Nanobody variants against the MarR family EPS-associated transcriptional regulator of Ahniella affigens

Target sequence: MPSSRPQSNRSNGHMARRAPKGGSVPRRQSGNLTSPAEQLRDAELQVLRLIEQEPALRQRDIAERLQLSLGKANYCIRALIELGWLAVQPIRNAANKLSYRYLLTAAGRNQRARAASVFLERKRREFQTLSAEIAELEHELARLTKEHP

Starting nanobody, numbered sequentially along the chain: QVQLQESGGGLVMTGGSLRLSCAVSGRSISDFVMAWFRQAPGKEREFVSGMIGFVGVTYSADSVKDRFTISRDKTKNTVYLQMNSLKPEDTAVYYCAAVDLSAVDDKIDPGDYSYWGQGTQVTVSS

Folding the sequences together gives this model.
């Protein structure tokens, strides 16, 4: 069962210069050796990308688009707010009640290229690892077929 | 196991000021949308002011937005309502309420709040 924390367990997921909740990944094992974008999980990078493309999305919309629980989406959004890359804007409407949206800040937009690069590099390494495994299995099968015709 | 406890109510003269407190136990106020409601005798409970606890973004009812300010102290896990320029029509029982931020959508109705305090009386005399 490999998916205990598959796509989202990389970047600590909860940086408040402090830990994630008791979850799993230490928050800051490298300090200044890695950029903040390199410490984010894939889900957080995808949330940032989605909000840049569609600035008016709500937490529910983000969860639906990325197939996350509402709680997981909230977690990712809070991580990006702590970095200063997202902000919360209250929305006035006709109803006398609280309403809000999430927006990319100038800092978030400035970091978008690095975040995209981090995500791409993770996918390239994933592909490289899988390609190597396939090659090993192909060689193994060739040996078995040759030895046991 | 989440509990909300209001304090700071009392009798105050017209034009005076009062600060209400809502101490939260069991969980961090950063996990909630926090709000103040009030209920005057013979009237329905109405929204006063609310806050997204994680970021401190606020919204207040138009009738009070120039006079009341919601705020927080994360160290004390407490939300406040600073009430200035009080009028007799502000006389009511004031309630603190909370709902889990991860459980709500972009519009939060009074019926969405899961946790309520016992209320604190504010009386504004002429």
């Amino acid at each position: 069962m490999p998916s205990s924390r598959p796509q989202s367990n990389r970047s600590n997921g909860h940086m408040a210069r402090r830990a994630p909740k008791g979850g799993s990944v230490p928050r800051r094992q490298s300090g200044n050796l890695t950029s903040p974008a390199e410490q984010l999980r894939d889900a957080e990078l995808q949330v940032l990308r989605l909000i840049e493309q569609e600035p008016a999305l709500r937490q529910r919309d983000i969860a639906e688009r990325l197939q996350l629980s509402l709680g997981k989406a909230n977690y990712c959004i809070r991580a990006l707010i702590e970095l200063g890359w997202l902000a919360v804007q209250p929305i006035r409407n006709a109803a006398n009640k609280l309403s809000y949206r999430y927006l990319l800040t100038a800092a978030g937009r400035n970091q978008r290229a690095r975040a995209a690069s981090v995500f791409l590099e993770r996918k390239r390494r994933e592909f490289q690892t899988l390609s190597a495994e396939i090659a090993e299995l192909e060689h193994e099968l060739a040996r078995l077929t040759k030895e046991h015709p | 196991q989440v509990q909300l406890q209001e304090s700071g109510g009392g009798l105050v003269m017209t034009g005076g000021s009062l600060r209400l407190s809502c101490a939260v136990s069991g969980r961090s106020i950063s996990d909630f949308v926090m709000a103040w409601f009030r209920q005057a005798p013979g009237k329905e409970r109405e929204f006063v002011s609310g806050m997204i606890g994680f970021v401190g973004v606020t919204y207040s009812a138009d009738s009070v937005k120039d006079r009341f300010t919601i705020s927080r102290d994360k160290t004390k896990n407490t939300v406040y309502l600073q009430m200035n320029s009080l009028k007799p029509e502000d006389t009511a029982v004031y309630y603190c309420a909370a709902v889990d931020l991860s459980a709500v959508d972009d519009k939060i109705d009074p019926g969405d709040y899961s946790y309520w305090g016992q209320g604190t009386q504010v009386t504004v005399s002429s």

The structures and binding effects described here, however plausible, were computed and not measured.

1. L101W, in CDR3, was predicted to boost binding greatly and was carried forward. The starting nanobody could not be placed reliably on the target. With the mutation, W101 lay against target N74, R78, V88 and Y100 and formed a hydrogen bond with Y100. The broad indole probably supplied an anchor between the target's helix and strand residues, combining more surface than leucine with a hydrogen-bond donor.

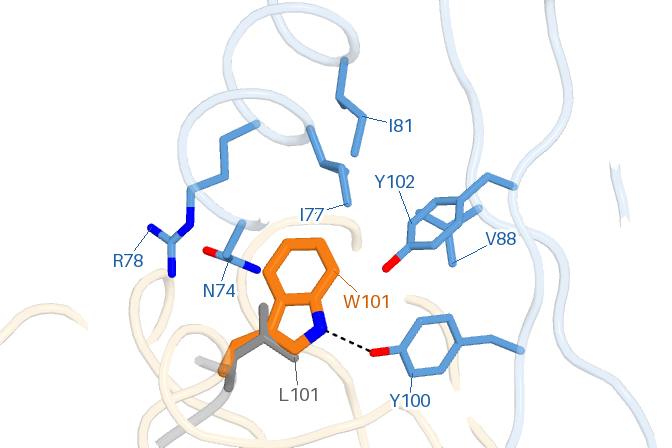
L101W near target N74, R78, V88 and Y100, with the old side chain in gray, the new one in orange and target residues in blue. These views use one predicted model apiece and draw its polar contacts as dashes; some don't hold up in repeat predictions, and the text doesn't count them.

2. With I52V, in CDR2, predicted affinity decreased, and the parent was kept. Isoleucine had touched both L98 and Y100 of the target, whereas valine reached only Y100. Removing a single methylene group apparently left this hydrophobic patch less well covered.

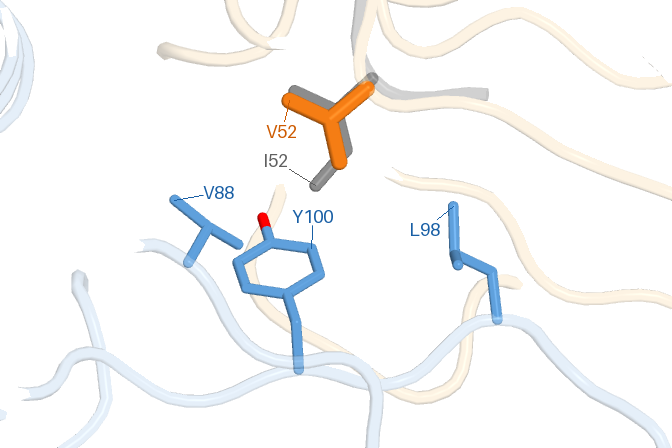
I52V beside target L98 and Y100.

3. V33T, in CDR1, was predicted to impair binding severely and was dropped. Both side chains only grazed target L98. Elsewhere, binder Y59 gained contact with target R92 but lost K97 and its hydrogen bond to the N93 backbone, and binder V104 lost its backbone bond to target Q59. A hydroxyl at position 33 may have unsettled the neighboring loops, since the local contact alone did not explain so large an effect.

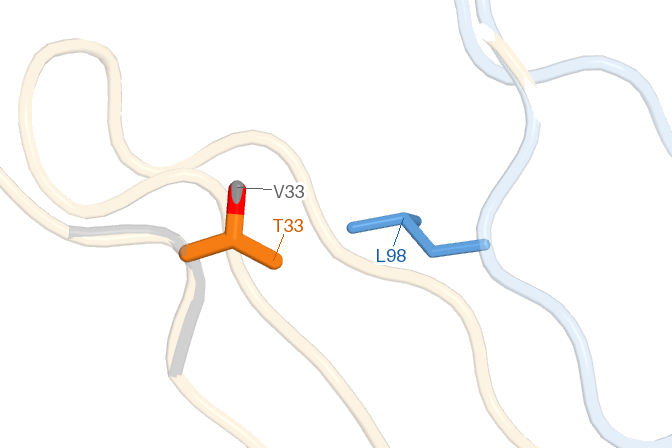
V33T near target L98, with the old binder superimposed on the new pose.

4. The CDR3 pair A103E/D109R came out about level with the parent in the prediction and was not kept. Binder A103 had brushed target L70, while E103 bonded to target R60 through its backbone, which needs no acidic side chain. R109 gave up the aspartate's light contact with target K97. Binder V33 settled against target L98, but W101 lost target N74 and R78, and V104 lost its bond to target Q59. The gains and losses may have canceled.

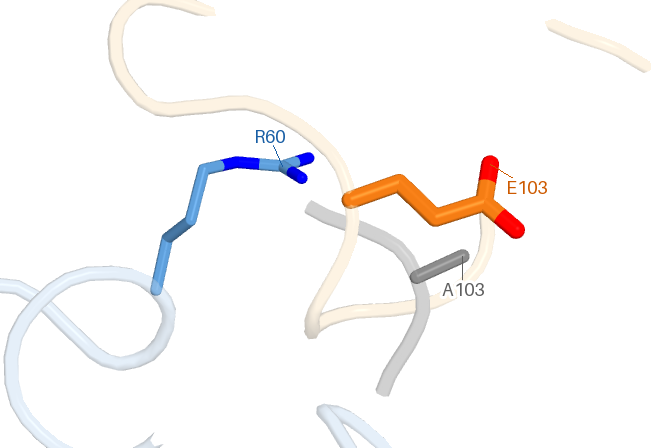
A103E beside target R60.

5. S102A/D106N, also in CDR3, was predicted to improve binding, and this variant became the parent. Position 102 stayed against target N74. N106 kept the aspartate's contacts with target R58 and Y100, reached target Y102, and formed hydrogen bonds to the backbones of target Q59 and Y100, including a main-chain pairing with Y100. Binder F47 and Y59 also gained contacts along the target loop, at L98 and at I91 and R92 respectively. An amide can donate hydrogen bonds to backbone carbonyls where a carboxylate cannot, which may have helped, but the two mutations were not separated here.

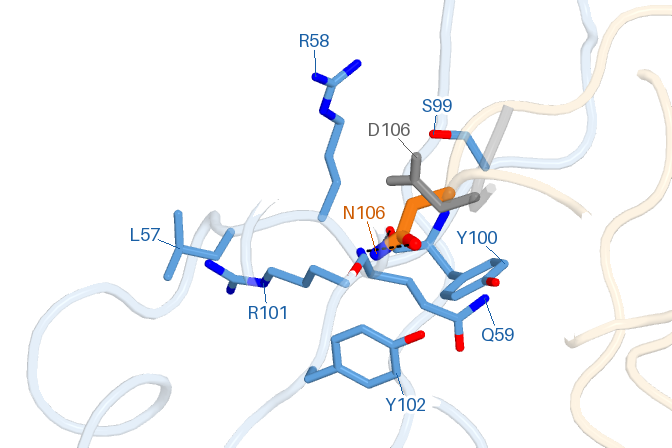
D106N among target R58, Q59, Y100 and Y102.

6. V57R, in CDR2, was predicted to diminish binding and was discarded. Valine had rested on target V88 and P90. Arginine kept P90 but exchanged the packing against V88 for a hydrogen bond to its backbone. Binder V55 also lost V88, and binder Y59 moved onto target P90, losing N96 and its bond to N93. The new polar contact apparently did not make up for disturbing a compact nonpolar patch.

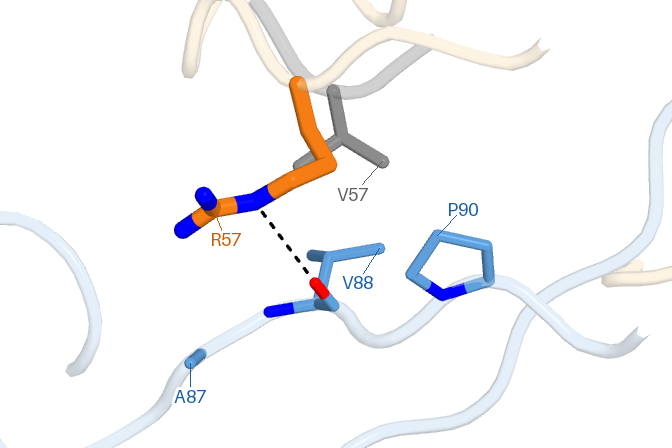
V57R next to target V88 and P90.

7. I52E/V104E, spanning CDR2 and CDR3, came out far behind in the prediction and was not adopted. In the parent, I52 covered target L98 and Y100, and the V104 backbone bonded to target Q59. The variant had no reliable pose, so its contacts could not be read. Burying a carboxylate at either site could be costly, and the blame could not be assigned to one mutation.

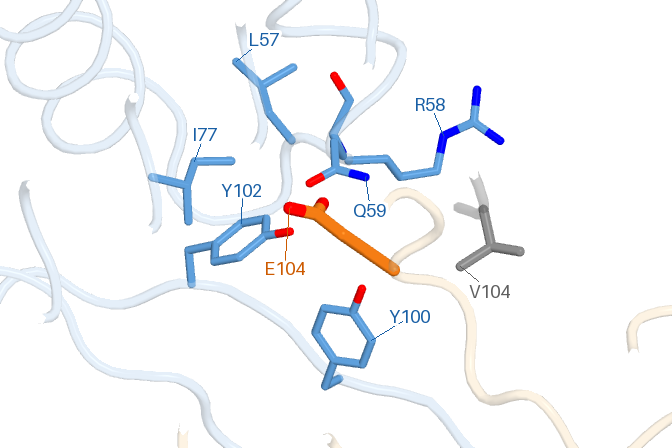
V104E near target Q59, Y100 and Y102, with the variant superimposed on the parent's pose.

8. Predicted affinity increased with V104A, in CDR3, which joined the parent. Alanine lost the backbone bond to target Q59 and only skimmed target Y100. Around it, binder A103 gained a backbone bond to target R60, and V33 closed onto target L98. Binder W101 moved onto target I77, giving up N74, R78 and its own backbone bond to Q59. The smaller side chain probably let CDR3 seat itself better, so the benefit seemed to come through its neighbors.

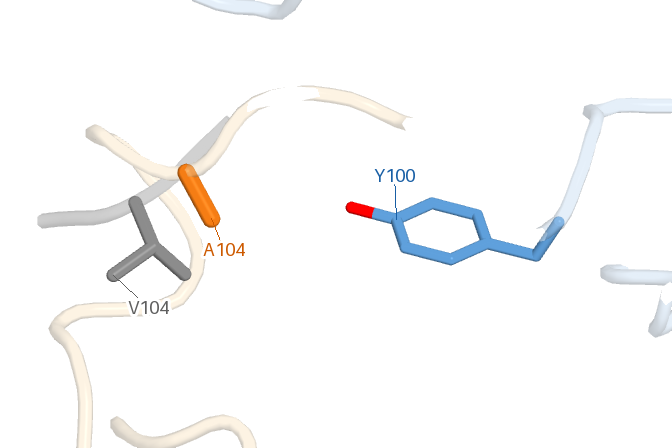
V104A beside target Y100.

9. S30Q/A102M, in CDR1 and CDR3, was predicted to be harmless but no better, so the parent stood. Q30 lost the serine's backbone bond to target R78 and barely reached that residue. M102 contacted target L70 and N74 just as alanine had, while binder V55 lost target I81. Position 102 evidently had room for a long, flexible, nonpolar side chain.

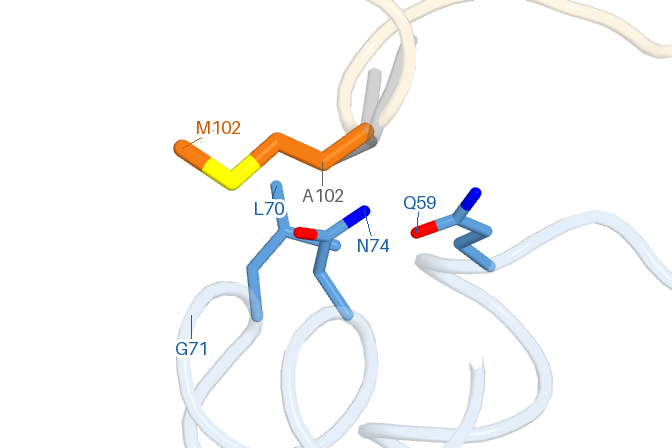
A102M against target L70 and N74.

10. The CDR3 variant A102S/K107G was predicted to be harmful and was set aside. Serine retained target L70 and N74. K107 had lain along target N93, K97 and S99, and glycine replaced these contacts with a main-chain hydrogen bond to target L98. Binder N106 lost its bonds to target L57 and S99. Removing the lysine may have loosened the loop, although the return to a polar residue at 102 could also have contributed.

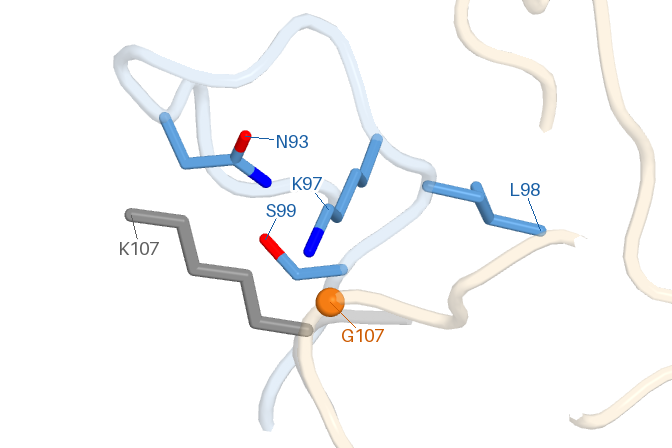
K107G by target N93, K97, L98 and S99.

11. S30D, in CDR1, left predicted affinity essentially unchanged and was not retained. The backbone bond to target R78 persisted, and binder W101 added contact with target I81. The aspartate formed no salt bridge with R78, which suggested that position 30 worked mainly through its main chain.

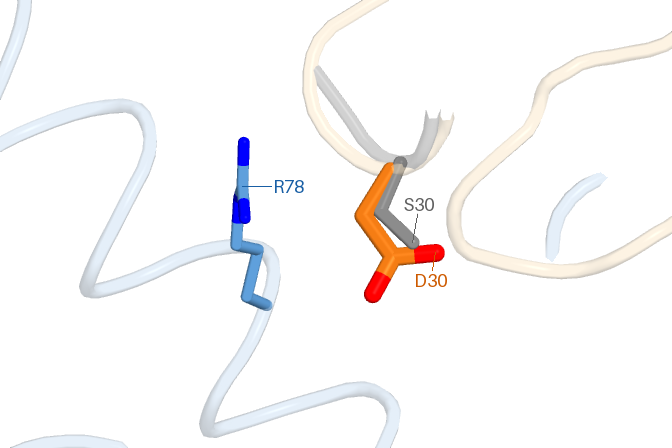
S30D near target R78.

12. A102N, in CDR3, came out behind the parent in the prediction and was dropped. Asparagine touched the same target residues, L70 and N74, but made no hydrogen bond there. Farther away, binder S60 lost its backbone bond to target R92, and K107 lost target N93. Because methionine had been tolerated, an unsatisfied polar group beside L70 was a likelier cause than size.

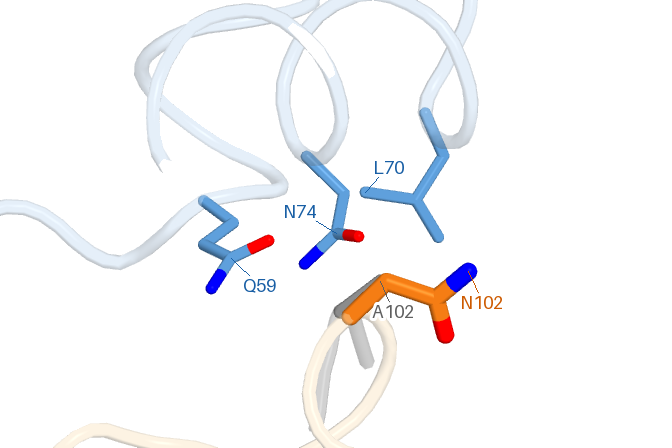
A102N beside target L70 and N74.

13. For F54D/Y59S, in CDR2, predicted affinity fell, and the parent remained. F54 had covered target R78, I81 and E82, whereas aspartate kept only R78, with a salt bridge. Y59 had spanned target I91, R92, K97 and L98 and bonded to the N93 backbone, while serine just brushed P90, I91 and L98. Binder S60 and N106 lost backbone bonds as well. The salt bridge and added packing by binder F47 and W101 apparently could not replace the two aromatic rings.

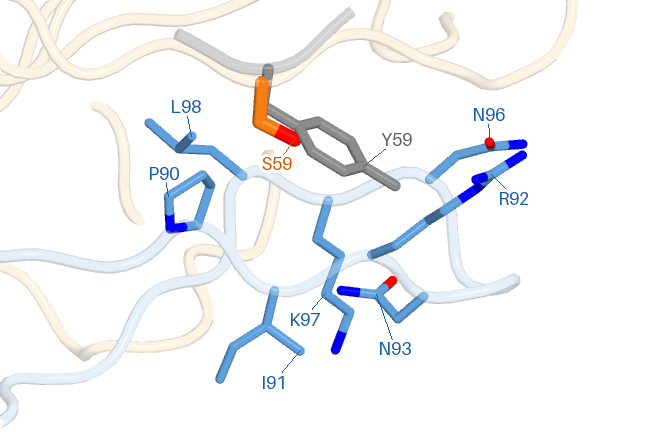
Y59S along target P90, I91, R92, N93, K97 and L98.

14. V57I/A102V, in CDR2 and CDR3, was predicted to diminish binding sharply and was not kept. I57 retained target P90 but lost V88, and V102 still touched target L70 and N74. The whole pose shifted: binder V33 lost target L98, and Y59 lost target K97 and its bond to N93, although W101 regained target R78. Either the extra bulk at 57 or the rigid branching at 102 may have pushed the nanobody out of position.

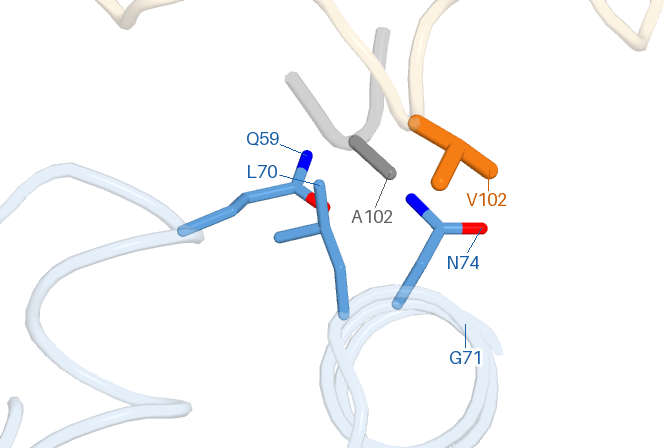
A102V next to target L70 and N74.

15. F54L/I108M, in CDR2 and CDR3, was predicted to be very harmful and was discarded. Leucine made only glancing contact with target R78 and I81 and none with E82. M108 lost the isoleucine's main-chain bond to target L98 and just grazed K97 and L98. Binder W101 gained packing, but F47 lost target L98, and both Y59 and S60 lost target R92. The hold on the helix and on the loop seemed to weaken together, leaving each mutation's share uncertain.

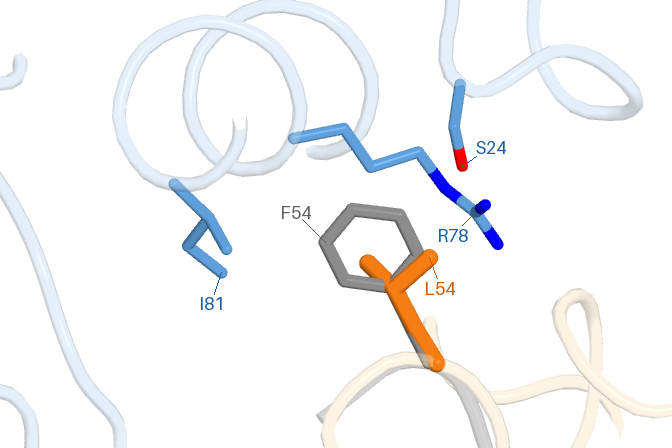
F54L near target R78 and I81, with the old binder superimposed on the new pose.

16. Y59H/Y113R, in CDR2 and CDR3, made little difference to predicted binding, and the parent was retained. Histidine lay against target P90 and L98 and bonded to the backbone of I91 instead of N93, covering less of the loop than tyrosine. R113 lost the faint contact of Y113 with target L98. Binder S60 lost its bond to target R92, but binder K65 no longer sat near that like charge, and D105 gained target R60. A smaller ring that could still hydrogen bond appeared sufficient at 59.

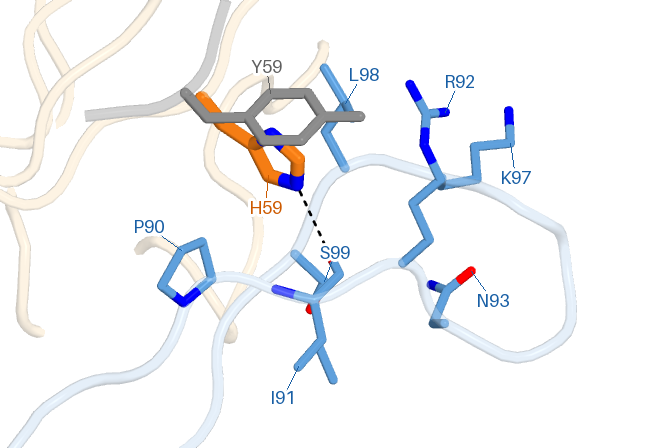
Y59H among target P90, I91, N93 and L98.

17. S30A/I108L, in CDR1 and CDR3, was predicted to be roughly neutral and was not carried forward. A30 lost the backbone bond to target R78, again with no evident cost. L108 preserved the main-chain pairing with target L98 and also packed against it. Binder W101 switched its hydrogen bond from target Y100 to Y102 and added packing with I81 and Y102. Leucine thus seemed an adequate substitute at 108.

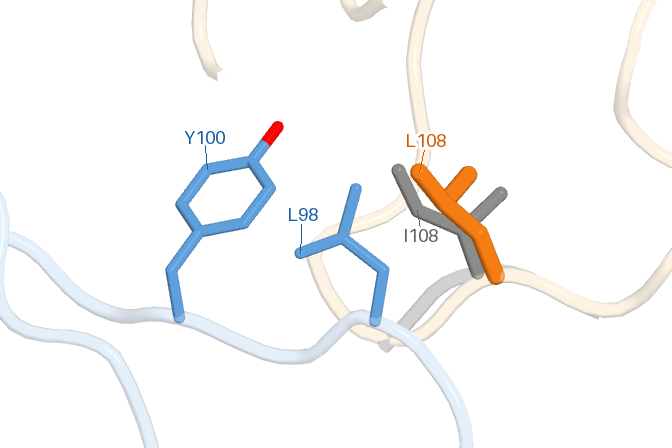
I108L beside target L98 and Y100.

The best design was variant 8, which carried L101W/S102A/V104A/D106N and came out far ahead of the start in the prediction, with a confidently modelled interface.

Final sequence: QVQLQESGGGLVMTGGSLRLSCAVSGRSISDFVMAWFRQAPGKEREFVSGMIGFVGVTYSADSVKDRFTISRDKTKNTVYLQMNSLKPEDTAVYYCAAVDWAAADNKIDPGDYSYWGQGTQVTVSS

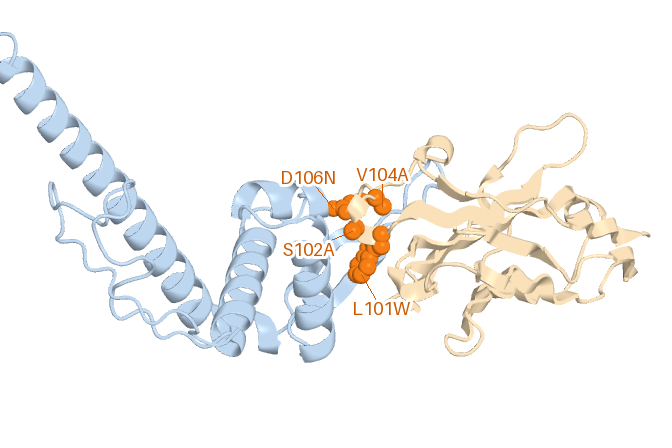
The final complex, with the target in pale blue, the binder in pale orange and the side chains that differ from the start as orange spheres.

The predictions favored a CDR3 anchored by tryptophan at 101, against target I77 and Y100. They favored a nonpolar residue without beta branching at 102, beside target L70 and N74, and a small one at 104. Asparagine at 106, lysine at 107 and isoleucine or leucine at 108 held the target's K97 to Y100 stretch, partly through main-chain hydrogen bonds. In CDR2, the preferred residues were isoleucine at 52 against target Y100, phenylalanine at 54 over the target helix, valine at 57 on target V88 and P90, and a hydrogen-bonding ring at 59 along the target loop. Binder D31, D62, D105 and D109 formed salt bridges with target R78, R92, R58 and K97 respectively, although most of these went untested. Position 30 was permissive.

Despite the target's many basic residues, no variant that added an acid improved predicted binding. The predictions argued against polar side chains at 33 and 102, a shorter one at 52 and a long charged one at 57. With less certainty, because these came in paired mutations, they also disfavored charge at 52 or 104, valine at 102 or isoleucine at 57, loss of the rings at 54 and 59, glycine at 107 and methionine at 108.